Side-chain swaps in a minibinder against a 4'-phosphopantetheinyl transferase domain

The starting design is a 63-residue minibinder that lays its second strand and first helix against a 4'-phosphopantetheinyl transferase domain-containing protein from Bacteroidota. All structures and binding effects here are computed, not measured, and may be mistaken.

Target: MIANDIISFINIESKYRIASDKALKIIFHPDEYNLLNNYSQVLLSSLLWTCKESAYKIMMKNGFRRAFAPSLYCVSISASENSIFSGTVSYNNSHVCAYYSGVTDSFINTIAAVSKKSLPFIFHKIFSVNTSEEKDVRICNEISKSLNIPVSNIELKRNYWGIPELIIDGKKSNIEISLSNDASYISLAYLS

Starting design: MRVRLVRDKDGNIIPIIYPDDDDDDDGDISFKDAFNAALYVLDQNDEIDDVEFDVKEILEKIR

A model of the two together, with the target as the first chain:
């Protein structure tokens, strides 16, 4: 099972208060506060949020139906180098996923999988759409390019819980997909 | 989309975000929006023990 989440820094600056002092008290798990010794609050709050939302998506794919409580997820950072972060996320002291996060000037993007061993095999791409584009049409075009399959053979559906499903040649694919968007950015991830 | 803010026995605020359980195409309210609404509510009164609210209603107050 895989997930992803993207957050744009333009929305952090103008719309979201996720990096505020008060947000720190309600995003952070108690065991995460010491991370502030090594990382800025803006970066850390953004990273933690993308990891926790990704973990919740994986939990939902695994049949979890409870509400999202960010402070009950605990993120660890196993490595950080060159604006790249990796580690794990737990919920109630149980492993949920491993993650890989990239930070640019414009956004932070996190990809996650139940097993760390799956992370290198996840296809992921971030692209920007303008307001005149249909998001699902653009997503299918990008999948068509990366899989080398005619776009007419590809359909994107969402189940009752809003989880995306990829249909190829009229059949549900074994390719697992995850999608996230913020501002003009779409983060696409799939595992074949 | 609804949020509940609950103060635990140690005094910590635990935000609980309830996703919509219907599959509507109007799902333009994100968890990030829900969290932003929660912060607004806490700015109005940080002595709450248990409160529940509708995210859309709060976002209309924020503008």
């Amino acid at each position: 099972m895989i997930a992803n989440d993207i957050i744009s820094f333009i929305n952090i600056e103008s719309k979201y208060r996720i990096a505020s002092d008060k947000a720190l008290k309600i995003i952070f798990h108690p065991d995460e506060y010491n991370l502030l010794n090594n990382y800025s609050q803006v970066l850390l709050s953004s990273l933690l949020w993308t990891c926790k939302e990704s973990a919740y998506k994986i939990m939902m794919k695994n049949g979890f139906r409870r509400a999202f409580a960010p402070s009950l997820y605990c993120v660890s950072i196993s490595a950080s180098e060159n604006s790249i972060f990796s580690g794990t996320v737990s919920y109630n002291n149980s492993h949920v996923c491993a993650y890989y996060s990239g930070v640019t000037d414009s956004f932070i993007n996190t990809i996650a999988a139940v097993s760390k061993k799956s992370l290198p095999f996840i296809f992921h791409k971030i692209f920007s759409v303008n307001t005149s584009e249909e998001k699902d049409v653009r997503i299918c075009n990008e999948i068509s390019k990366s899989l080398n399959i005619p776009v007419s053979n590809i359909e994107l559906k969402r189940n009752y819980w809003g989880i995306p499903e990829l249909i190829i040649d009229g059949k549900k694919s074994n390719i697992e997909i995850s999608l996230s968007n913020d501002a003009s950015y779409i983060s696409l991830a799939y595992l074949s | 989309m609804r949020v509940r803010l609950v103060r635990d026995k140690d005094g910590n605020i635990i935000p609980i975000i309830y996703p919509d359980d219907d599959d509507d195409d109007d799902g333009d309210i994100s968890f990030k929006d829900a969290f932003n609404a929660a912060l607004y509510v806490l700015d109005q009164n940080d002595e709450i023990d248990d409160v529940e609210f509708d995210v859309k209603e709060i976002l209309e107050k924020i503008r």

On the binder's strand, I17 forms a backbone hydrogen bond with target F68. On its helix, F31 and F35 rest on a largely nonpolar patch that includes target I26, W49 and F68, while K32, D33 and D43 form salt bridges. Swaps always refer to the binder. Each mutant is built on and compared with the current lead, initially the starting design.

1. Problem: What does L42E+D43Y do to affinity for the target? Solution: It is predicted to lower it sharply. In the lead's helix, L42 grazes target K22 and I26, and D43 forms salt bridges with target R17 and K22. The mutant cannot be placed reliably, so neither swap can be singled out.

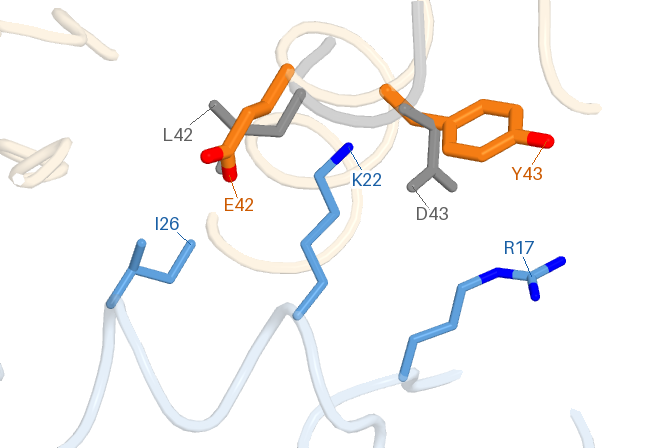
L42E+D43Y near target R17, K22 and I26, with old side chains gray, new ones orange and target residues blue. The close-ups each come from a single predicted structure, whose polar contacts are dashed; only those that persist from model to model count as bonds in the text.

2. Problem: Predict the effect of I17H on complex formation. Solution: Complex formation is predicted to be strongly disfavoured. I17 lies against target F68 as well as bonding to its backbone, whereas histidine yields no dependable model. A polar ring probably suits this greasy spot poorly.

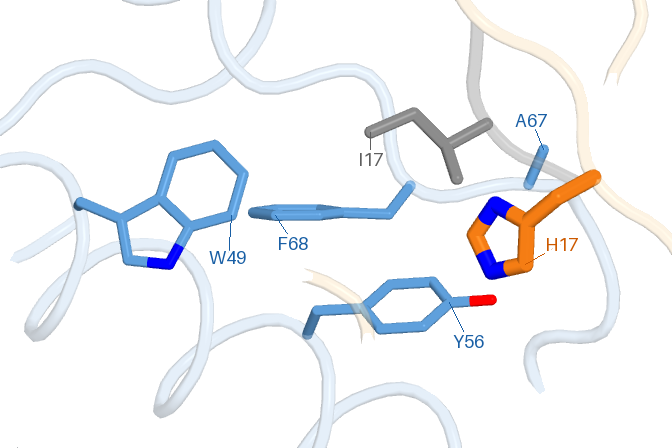
I17H with target W49, Y56, A67 and F68.

3. Problem: True or false: D33E+F35Y changes binding very little. Solution: False; predicted binding deteriorates greatly. On the helix, E33 loses the salt bridge to target K15. Y35 keeps target I26, I27 and W49 but loses I18 and A23, and binder N36 lets go of target R17. The added hydroxyl may fit the nonpolar pocket badly, though either swap could be responsible.

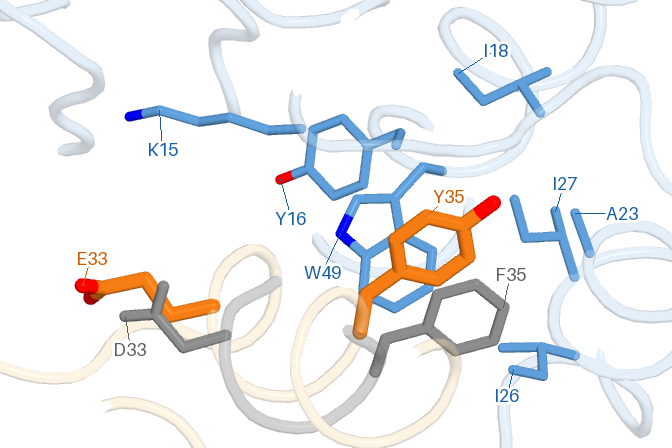
D33E+F35Y with target K15, I18, A23, I26, I27 and W49.

4. Problem: Does I13H+D33E+F35E compromise binding? Solution: Yes, severely, according to the prediction. No credible pose emerges. Strand residue I13 only brushes target I26, but F35 fills a hydrophobic pocket, where a charge would be costly. That makes F35E the likeliest cause, although it is not tested alone.

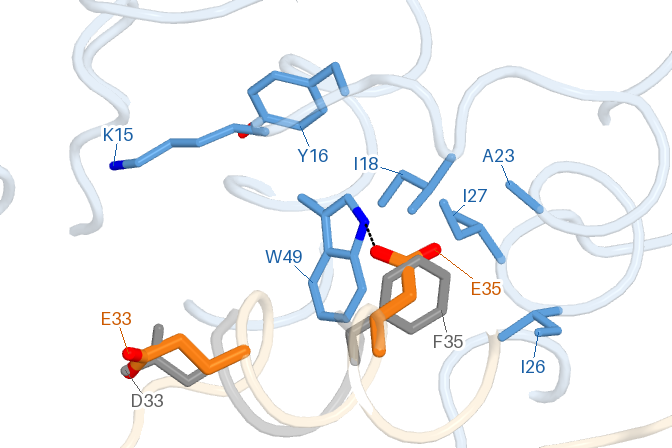
D33E and F35E with target K15, I18, I26, I27 and W49.

5. Problem: What does I17L+L39I+L42Y do to affinity? Solution: It raises predicted affinity, and this mutant becomes the current lead. L17 keeps its hold on target F68 and adds P70. On the helix, I39 gives up target K22, while Y42 lies against target K22, K25 and I26, which leucine scarcely reached. Nearby salt bridges also rearrange. Broader nonpolar contact may explain the gain, but the swaps share the credit.

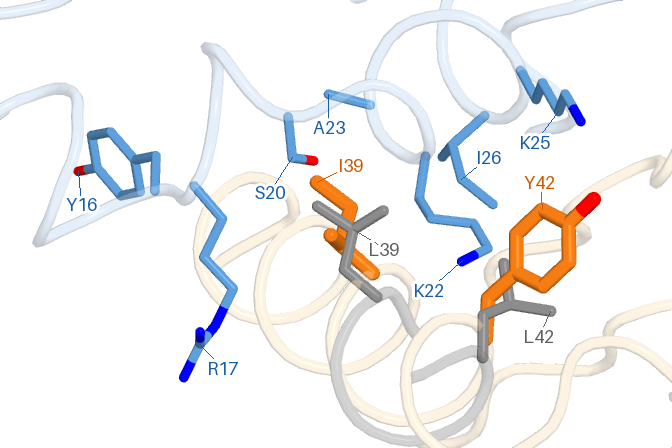
L39I and L42Y with target R17, K22, A23, K25 and I26.

6. Problem: Predict the effect of F31I+N36H+I39L on complex formation. Solution: It is expected to be heavily disfavoured. Along the helix, I31 retains the phenylalanine's partners and adds target W49. H36 keeps a hydrogen bond to the backbone of target K15 but loses Y16 and R17, and L39 trades target I26 for K22. These modest shifts do not readily explain so large a drop.

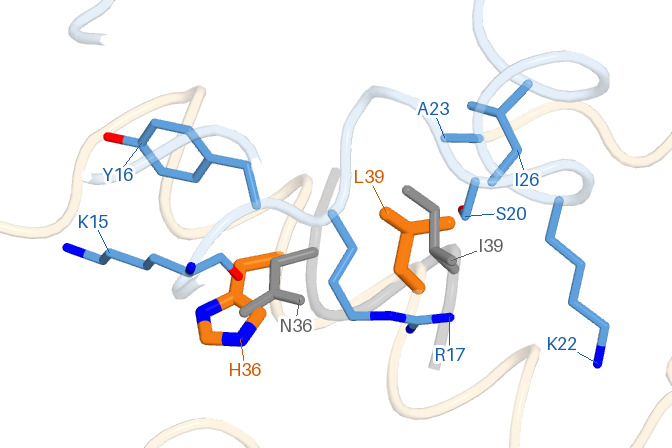
N36H and I39L with target K15, Y16, R17, K22 and I26.

7. Problem: True or false: I14Y+Y18L+Y40Q changes binding very little. Solution: False; modelled binding is far poorer. In the lead, strand residues I14 and Y18 touch target L72 and A67 respectively, and helix residue Y40 skims target R17. The mutant has no trustworthy pose, leaving the cause unresolved.

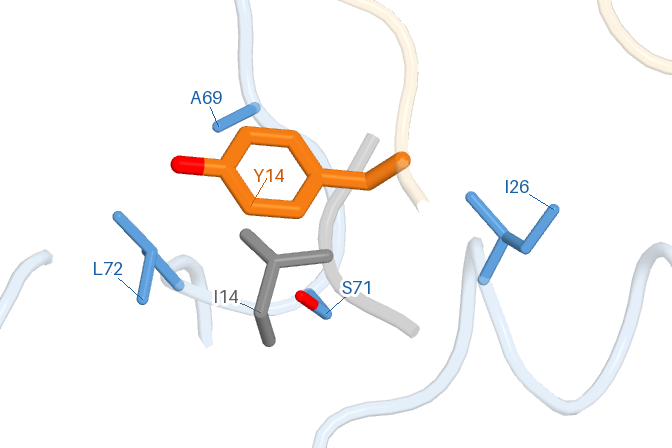
I14Y with target I26, A69, S71 and L72.

8. Problem: Does L17Q compromise binding? Solution: Yes, predicted binding suffers badly. L17 covers target F68 and P70, and with glutamine the complex cannot be modelled convincingly. Together with I17H, this suggests that the strand needs a nonpolar side chain here.

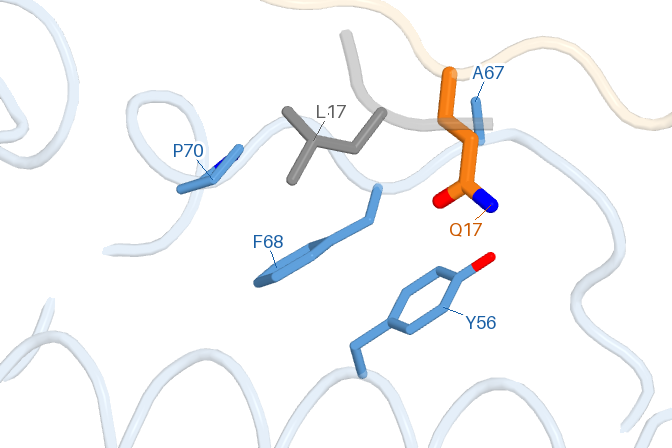
L17Q, laid onto the earlier design's pose, with target Y56, A67, F68 and P70.

9. Problem: What does P15W+D43S do to affinity? Solution: Computed affinity falls steeply. On the strand, W15 extends from target I26 to W49 and P70, but binder L17 loses its side-chain contact with target F68. On the helix, S43 forfeits the salt bridge to target K22. The bulky indole may crowd its neighbour, though the serine could also contribute.

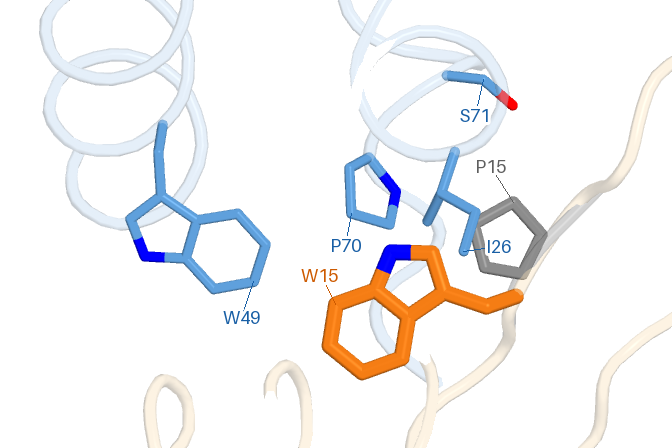
P15W with target I26, W49, P70 and S71.

10. Problem: Predict the effect of P15L+I39L+Y42L on complex formation. Solution: It is predicted to be disfavoured. The binder shifts, and L15 takes over from L17 in bonding to the backbone of target F68. L39 loses target I26, and L42 makes only glancing contact with target K22 and I26. A weaker helix grip may let the strand slip.

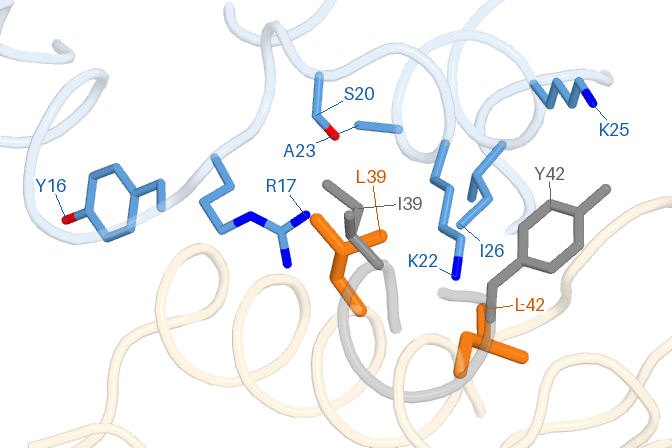
I39L and Y42L with target R17, K22, A23, K25 and I26.

11. Problem: True or false: Y42D+D43Q changes binding very little. Solution: False; binding is expected to deteriorate drastically. The swaps remove the ring lying across target K22, K25 and I26 along with the neighbouring salt bridge to target K22, and no reliable pose remains. A short acid seems a poor substitute for that broad surface.

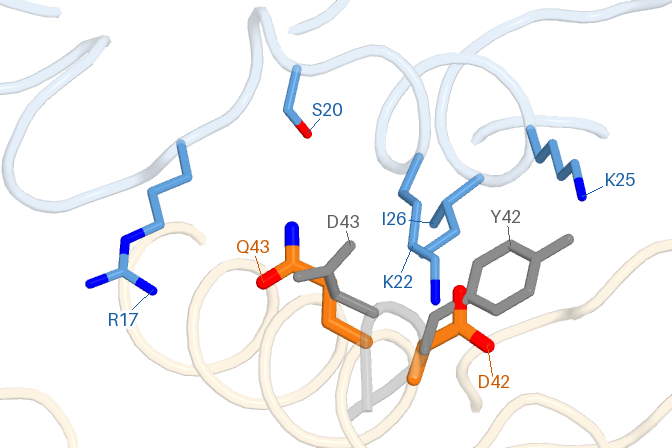
Y42D+D43Q with target R17, K22, K25 and I26.

12. Problem: Does P15L compromise binding? Solution: It doesn't; it strengthens predicted binding and joins the current lead. L15 keeps target I26 and reaches P70, while binder I13 also settles against target I26. Leucine probably fills this space better than proline, and it offers the strand a backbone NH. The loss in mutant 10 therefore seems to come from adding I39L+Y42L.

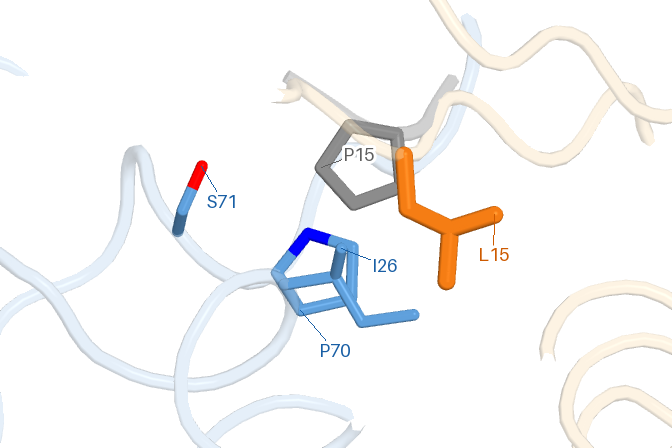
P15L with target I26, P70 and S71.

13. Problem: What does L17A+K32L do to affinity? Solution: It leaves predicted affinity about unchanged, so neither swap is kept from this mutant. A17 retains the backbone bond to target F68 but loses side-chain contact with it and with target W49. On the helix, L32 drops the salt bridges to target D5 and E53 yet still touches target I7, Y16 and W49. Both losses may be tolerable, or one swap may offset the other.

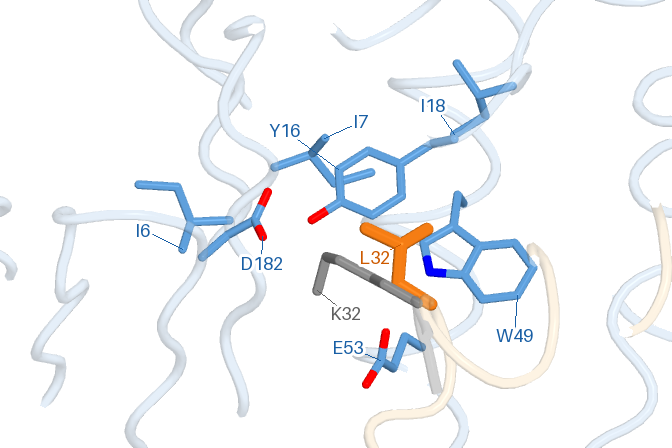
K32L with target I7, Y16, W49, E53 and D182.

14. Problem: Predict the effect of K32L+F35W on complex formation. Solution: Complex formation is predicted to be favoured, and both swaps enter the current lead. L32 rests against target I7 and D182 in place of the lysine's salt bridges. W35 keeps the phenylalanine's partners, adds target S45 and hydrogen-bonds to the backbone of target A23. Binder L15 also gains a backbone bond to target I26. The indole plausibly both fills the pocket and finds a partner for its NH, but F35W is not tested alone.

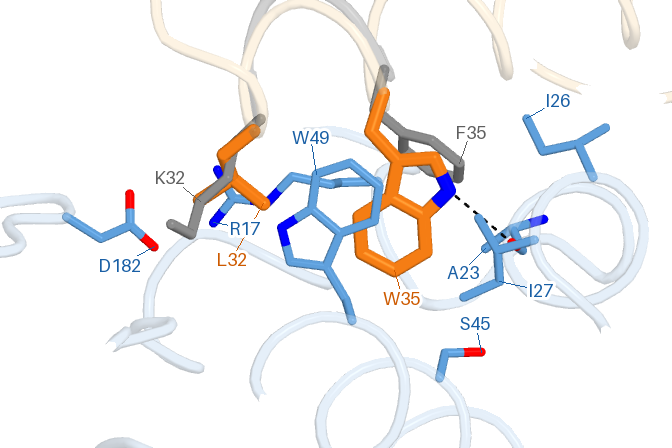
K32L+F35W with target A23, I26, I27, S45, W49 and D182.

15. Problem: True or false: D43N changes binding very little. Solution: True, as modelled, and the current lead keeps D43. This helix aspartate forms a salt bridge with target K22 but sits near the like charge of target D21. Asparagine hydrogen-bonds to that lysine instead, so weaker attraction may be balanced by less repulsion.

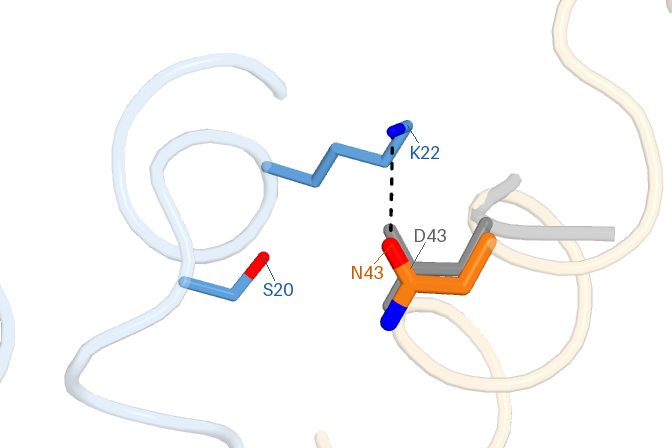
D43N with target S20 and K22.

The best design overall is mutant 14, which carries P15L+I17L+K32L+F35W+L39I+L42Y and is predicted to bind far better than the start.

Final design: MRVRLVRDKDGNIILILYPDDDDDDDGDISFLDAWNAAIYVYDQNDEIDDVEFDVKEILEKIR

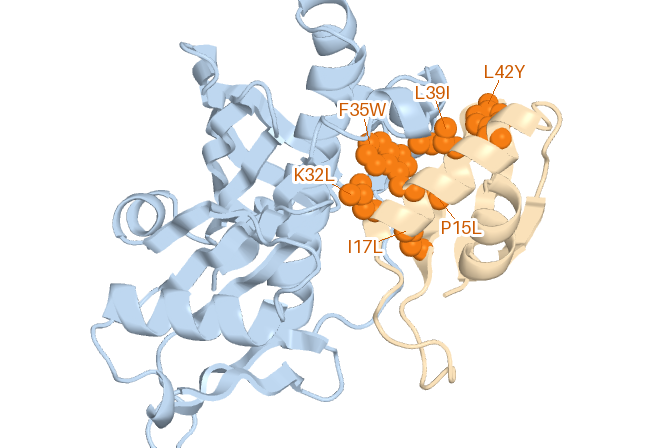
The final complex, with the target pale blue, the binder pale orange and side chains that differ from the start as orange spheres.

The predictions favour a mostly nonpolar interface over target I26, W49, F68 and P70. On the binder's strand, they favour leucine at 15 and a nonpolar residue at 17, whose backbone bonds to target F68. On the helix, they favour keeping F31 and N36, with tryptophan filling the pocket at 35, isoleucine at 39 and tyrosine at 42, although these are judged only in combinations. Leucine can replace lysine at 32, and either aspartate or asparagine serves at 43, facing target K22.

The clearest thing to avoid is a polar side chain at 17. With less certainty, since other swaps accompany them, the predictions also discourage tyrosine or glutamate at 35, acids at 42 and tryptophan at 15.